Nanobody variants against a YdhG-like protein

A glutamate on one of the target's helices met both an arginine and a phenylalanine of the starting nanobody, bringing charge pairing and aromatic packing together on one residue. The target was a YdhG-like domain-containing protein from Pseudomonadota. All structures and binding effects here came from computation rather than experiment.

Target: MRKTEDAVLALLEDIGSTHGHLLQVVQRVRQVVEECCGTVAESVKYGGILFSRVAPFCGVYAYTGHVSVEFGQGYLFDDPHGVLEGSGKFRRHIKLLTLADVQDKQLADYVRQALKH

Starting nanobody: ELQLVESGGGLVQAGGSLTVSCAASGFALRLFYMGWSRQAPGKERELVAGISLRGITRYADTVKGRFTISRDNAKNTLYLQMNSLKPEDTAMYYCARSFLFPTSFSDFRYWGQGTQVTVSG

This is the structural model for those sequences.
């Protein structure tokens, strides 16, 4: 518990140092996930935050120039806003460049779909 | 269940001091930006003070130098030490949580029930 919290804090500090304003995008993603899910477990995997209830349902990753929200079973999603990317069999992601993209790309709708699957 | 429970409010004479507390449960407050807001009678809520994950603090100009925000991560508790209190500090004081460093009351998404501070004189 405390070790997991320490890892999340350290990651957030690292994102702020290395990716600047993209930290705010990551933080807004955490907010949207919590608004959709309620209490959610956060853990650090592969340089990002993995969100779980019973099992993992999505992750958020900061890269140079953008934030990616990734869905392991995103192939099952309805994509009415045309924002899902990915060419693989199962995984899809949403690319976010700014805080406004979180709302403009309707991230909450896709998080809710992840929670159903 | 996520909860923020404020306490420590009361009646105090002008020039006096008071500390209000906020006990957090259901989350680790050190993973969030935390703050205090207040609402005086007939006025809109306003941000009073905020503290970041790294402990960086921000204050409204009206309280700067008189109020101090702090936290105890081991007790999962947020504090507001209020010194040199004035009658215009009379308000309901709310503990609040944000994912982003707050610049205004609207940046908070979660807050408690509040604790009343009344400054007489």

Numbering ran sequentially along each chain. In CDR1, binder Ala28, Arg30 and Leu31 faced the helix carrying target Glu5, Asp6 and Leu9, while CDR2 reached target Leu9, Leu12 and Glu13. In CDR3, binder Arg97, Phe99, Leu100 and Arg109 lay along the target helix from Gln24 to Glu35.

1. F99Y, in CDR3, left predicted binding about level with the start, which remained the best design so far. Either ring packed against target Gln27, Arg30, Gln31 and Glu34, with a backbone hydrogen bond to Gln27. The tyrosine added a hydrogen bond to Glu34 for no evident gain.

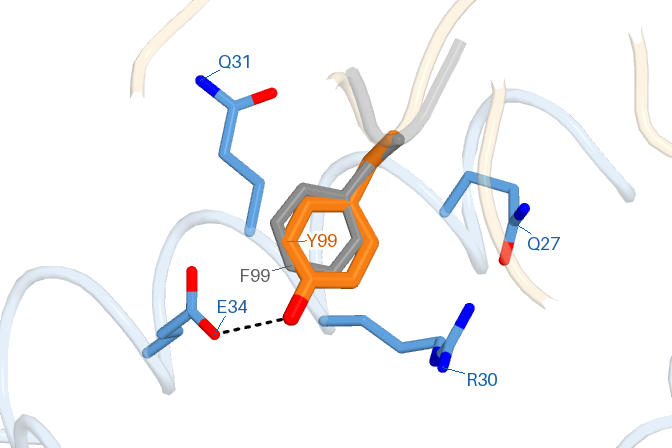
F99Y beside target Gln27, Arg30, Gln31 and Glu34, with the old side chain gray, the new one orange and target residues blue. Here and below, any dashes link polar atoms that lie close in one sampled model; the text follows the consensus of the predictions, so the two can differ.

2. F101Q, in CDR3, outperformed the start in silico and became the best design so far. Neither side chain held a steady target contact, but neighboring binder Leu100 gained packing against target Arg28 and Leu99. The benefit may have come from how the loop settled.

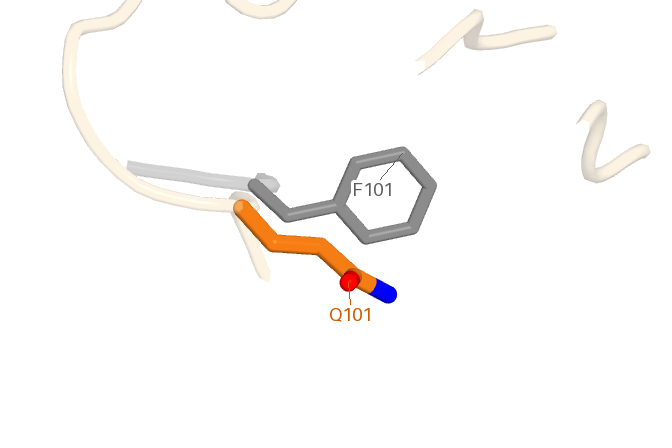
F101Q, with no target residue near enough to draw.

3. F99Y, now alongside F101Q, had an essentially neutral predicted effect and was not kept. The tyrosine again preserved the packing and hydrogen-bonded to target Glu34, while binder Leu31 lost its backbone hydrogen bond to target Arg30. The hydroxyl's new bond perhaps only repaid the cost of leaving water.

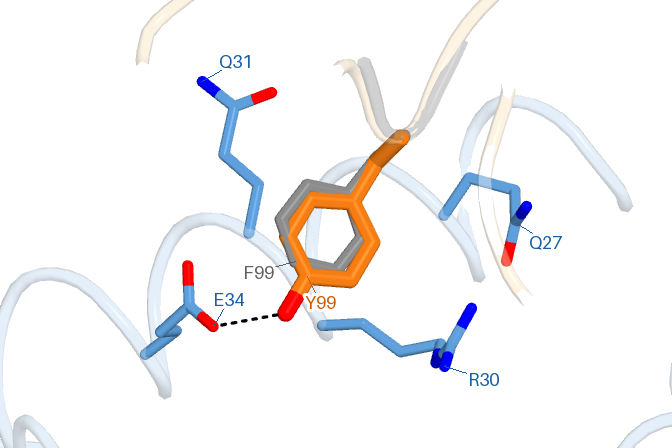
F99Y with target Gln27, Arg30, Gln31 and Glu34.

4. The CDR1 mutant L31Q was predicted to bind far worse than the best design so far. The leucine had rested against target Glu5, Val8 and Leu9, its backbone bonded to target Arg30. The mutant could not be placed reliably, and a polar amide probably suited this largely hydrophobic patch poorly.

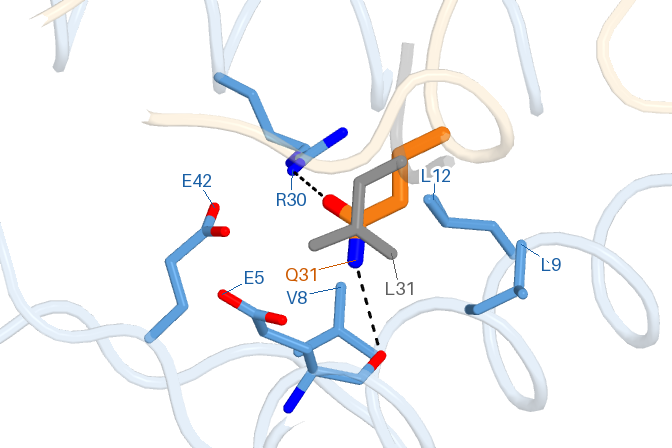
L31Q near target Glu5, Val8, Leu9 and Arg30.

5. F32Y in CDR1 and F99W in CDR3 together underperformed in silico. Binder residue 32 only grazed the target in either form, and the tryptophan kept the phenylalanine's partners. Binder Tyr110 gained a hydrogen bond to target Glu34, while binder Leu100 lost its packing against target Arg28. Neither edit could be blamed alone.

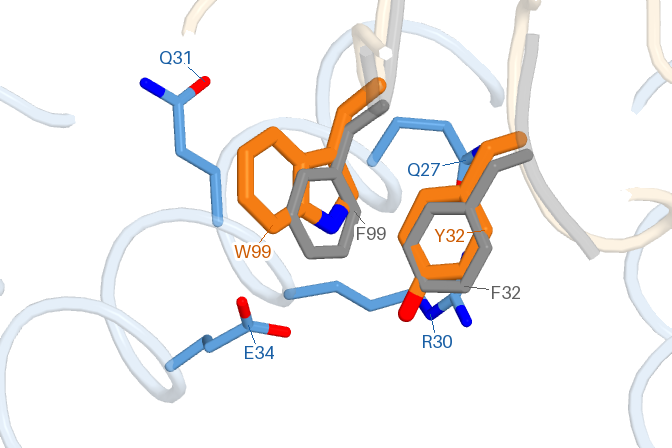
F32Y and F99W beside target Gln27, Arg30, Gln31 and Glu34.

6. The predicted effect of L100I, in CDR3, was negative. Leucine had reached target Gln24, Gln27, Arg28 and Leu99, whereas isoleucine kept only Gln27, and binder Arg109 came near the like charge of target Arg28. Branching closer to the backbone apparently fitted this surface less well.

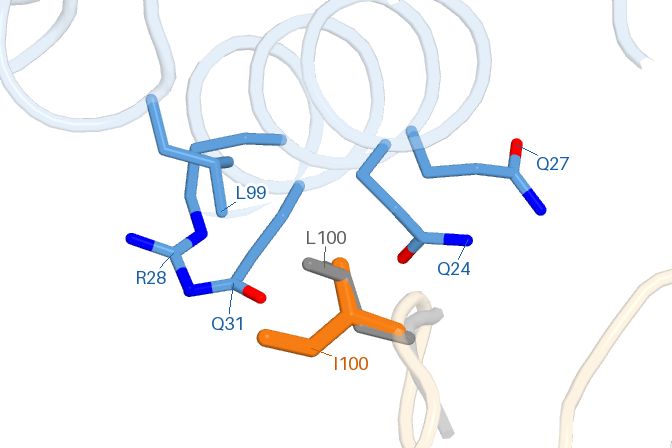
L100I among target Gln24, Gln27, Arg28 and Leu99.

7. R109E, in CDR3, had a large negative predicted effect. The arginine had lain against target Gln31 and formed a salt bridge with target Glu35. No dependable binding geometry emerged for the mutant, plausibly because the reversed charge turned attraction into repulsion.

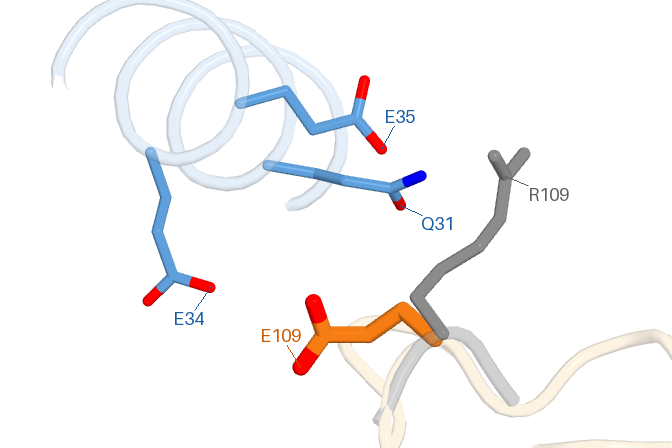
R109E laid onto the earlier design's pose, near target Gln31, Glu34 and Glu35.

8. The L100F mutant was predicted to bind worse. Its ring retained packing with target Gln24, Gln27 and Arg28 but missed target Leu99, as isoleucine had. Both results suggested that leucine's shape mattered here, beyond simply being hydrophobic.

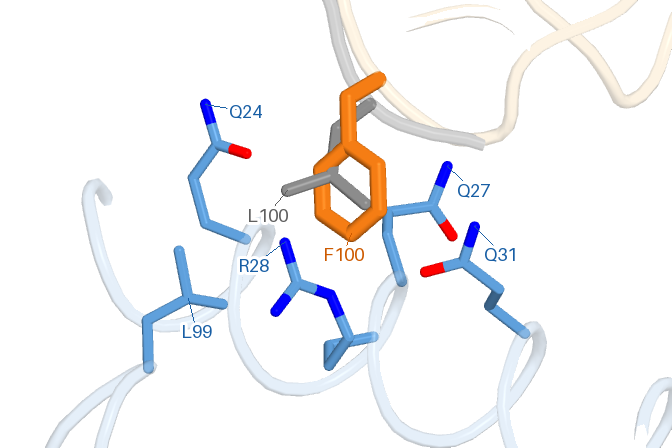
L100F among target Gln24, Gln27, Arg28 and Leu99.

9. R58T in CDR2 with F105L in CDR3 outperformed the best design so far in silico, and both were carried forward. Neither position touched the target consistently, before or after. Binder Gln101 gained a backbone hydrogen bond to target Gln24, while binder Leu31 lost its contacts with target Val8 and Arg30. These mixed shifts did not explain the gain.

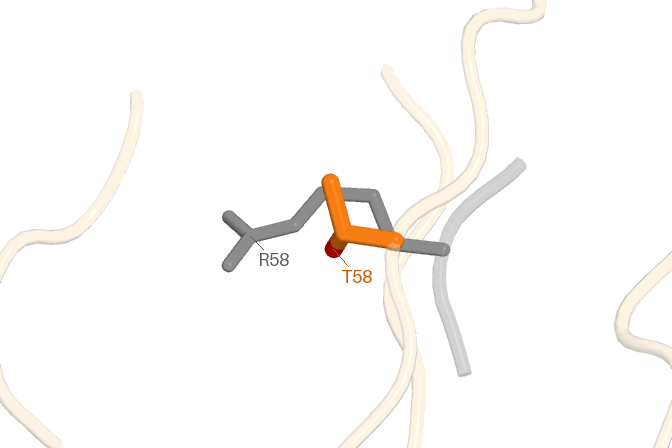
R58T, with no target residue close enough to show.

10. Pairing R30Y with L31N in CDR1 gave a mutant predicted to bind far worse. Binder Arg30 had formed salt bridges with target Glu5 and Asp6, and binder Leu31 had packed against Glu5 and Leu9 of the target. The new complex was too uncertain to interpret. Loss of charge, loss of hydrophobic packing or both could have been responsible.

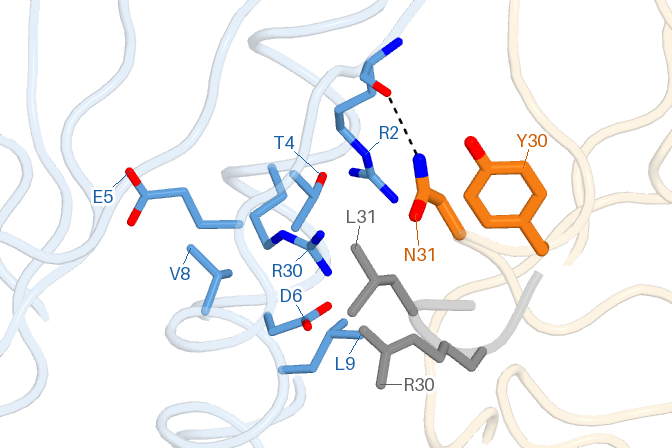
R30Y and L31N near target Glu5, Asp6, Val8 and Leu9.

11. T103V with R109D, both in CDR3, underperformed by a wide margin in silico. Binder residue 103 had no stable target contact in either form. Binder Asp109 lost the arginine's packing against target Gln31 and its bridge to Glu35, and sat near the like charge of target Glu34. Given R109E, charge reversal was the likelier cause.

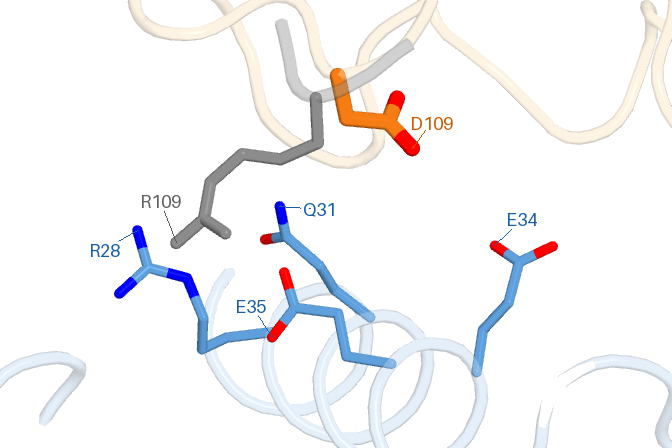
R109D beside target Arg28, Gln31, Glu34 and Glu35.

12. For L31R, the predicted effect was negative. Packing moved from target Glu5 and Leu9 to Asp6 and Val8, and the arginine formed salt bridges with target Asp6 and Glu42. Binder Arg30 gained packing on target Asp6 but lost its bridge to Glu5. The new charge pairs seemingly did not make up for leucine's hydrophobic fit.

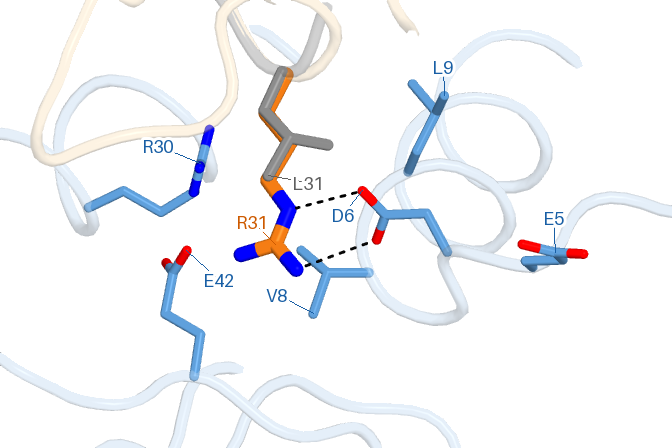
L31R with target Glu5, Asp6, Val8, Leu9 and Glu42.

13. The CDR3 mutant carrying R97D and R109W was predicted to bind much worse. Binder Arg97 and Arg109 had paired with target Glu34 and Glu35, respectively, and without them the nanobody had no credible placement. Removing both positive charges and adding a negative one probably clashed with this acidic stretch, though the edits' shares were unresolved.

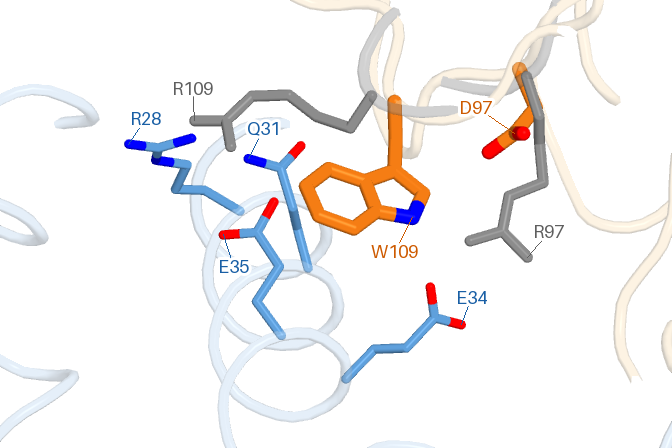
R97D and R109W laid onto the earlier design's pose, near target Gln31, Glu34 and Glu35.

14. R30S in CDR1 plus R109N in CDR3 had a strongly negative predicted effect. The arginines had bridged to opposite ends of the site, target Glu5 and Asp6 at one and Glu35 at the other. The mutant's position was uncertain, but short neutral side chains presumably could not replace those attractions.

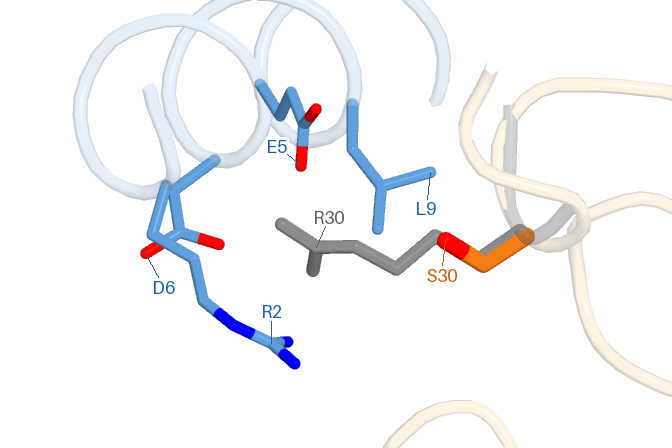
R30S laid onto the earlier design's pose, near target Arg2, Glu5, Asp6 and Leu9.

15. L53Q in CDR2 with F99L in CDR3 heavily underperformed in silico. Binder Leu53 had touched target Leu9, and binder Phe99 had spanned target Gln27, Arg30, Gln31 and Glu34. No trustworthy pose remained. Losing the broad aromatic face may have mattered, but its effect could not be separated from that of L53Q.

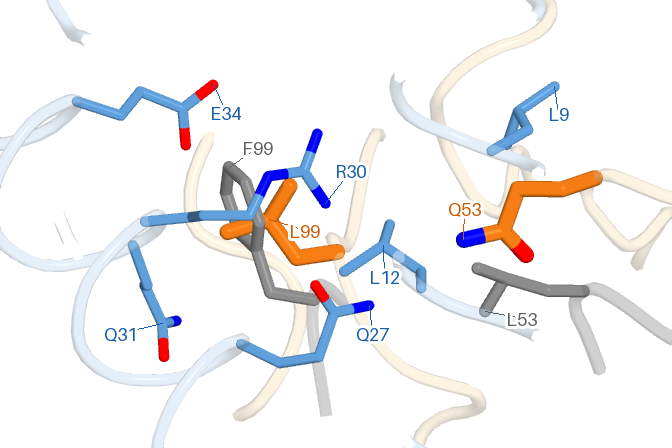
L53Q and F99L with target Leu9, Leu12, Gln27, Arg30, Gln31 and Glu34.

16. With R97M, in CDR3, the nanobody was predicted to bind far worse. Methionine offered a long side chain without the charge that had paired with target Glu34, and the mutant could not be docked with confidence. This single edit pointed to the salt bridge as an important anchor.

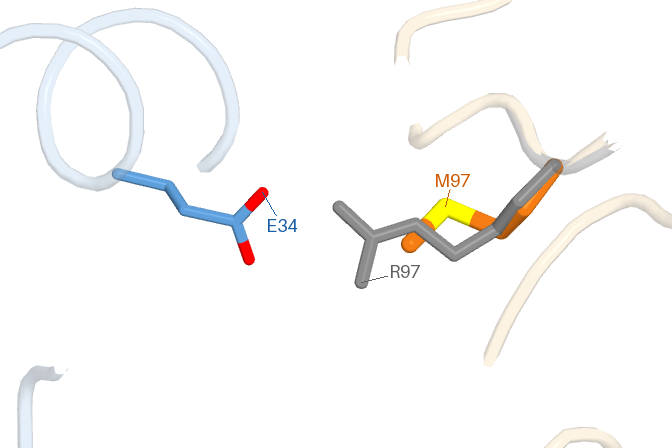
R97M laid onto the earlier design's pose, beside target Glu34.

17. The predicted effect of R30K, in CDR1, was positive, and this mutant became the best design so far. Lysine kept the bridge to target Asp6, exchanged the Glu5 bridge for packing against target Glu5 and Leu9, and no longer sat near target Arg2. Binder Leu31 regained its contacts with target Val8 and Arg30, while binder Gln101 lost its bond to target Gln24. Less repulsion and closer packing may both have helped.

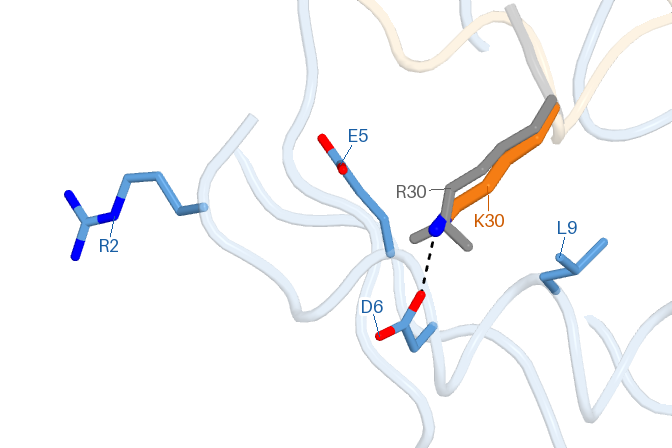
R30K near target Arg2, Glu5, Asp6 and Leu9.

18. L31Y in CDR1 with Q101L in CDR3 greatly underperformed in silico. Binder Leu31 had nestled against target Val8 and Leu9, whereas binder Gln101 had only brushed target Gln24. The mutant had no well-defined placement. A bulky ring may have fitted the leucine's patch poorly, although Q101L could also have contributed.

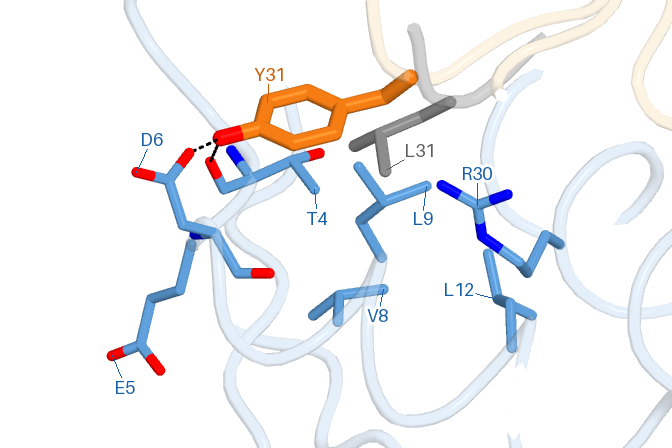
L31Y near target Glu5, Val8, Leu9, Leu12 and Arg30.

The best design overall was mutant 17, carrying R30K, R58T, F101Q and F105L. It was predicted to bind far better than the start, with moderate confidence in its modelled interface.

Final nanobody: ELQLVESGGGLVQAGGSLTVSCAASGFALKLFYMGWSRQAPGKERELVAGISLRGITTYADTVKGRFTISRDNAKNTLYLQMNSLKPEDTAMYYCARSFLQPTSLSDFRYWGQGTQVTVSG

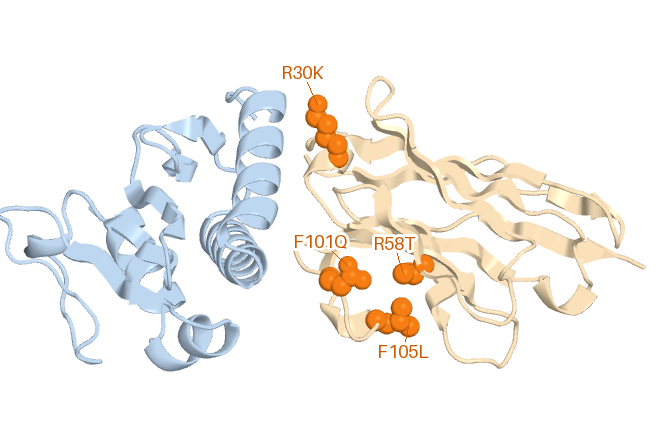
The whole final complex, with the target pale blue, the binder pale orange and side chains that differ from the start as orange spheres.

The predictions favored a binder with positive charges at both ends of the site and hydrophobic packing between them. Binder Arg97 and Arg109 served target Glu34 and Glu35, and lysine was preferred to arginine at binder position 30, facing target Asp6. In between, the favored residues were binder Leu31 against target Val8 and Leu9, binder Leu100 reaching target Leu99, and phenylalanine or tyrosine at binder position 99. Away from the main contacts, binder Gln101 and the Thr58 and Leu105 pair were also favored. The predictions argued against removing or reversing the CDR3 arginines' charges, placing polar or charged side chains at binder position 31, and replacing binder Leu100 with isoleucine or phenylalanine.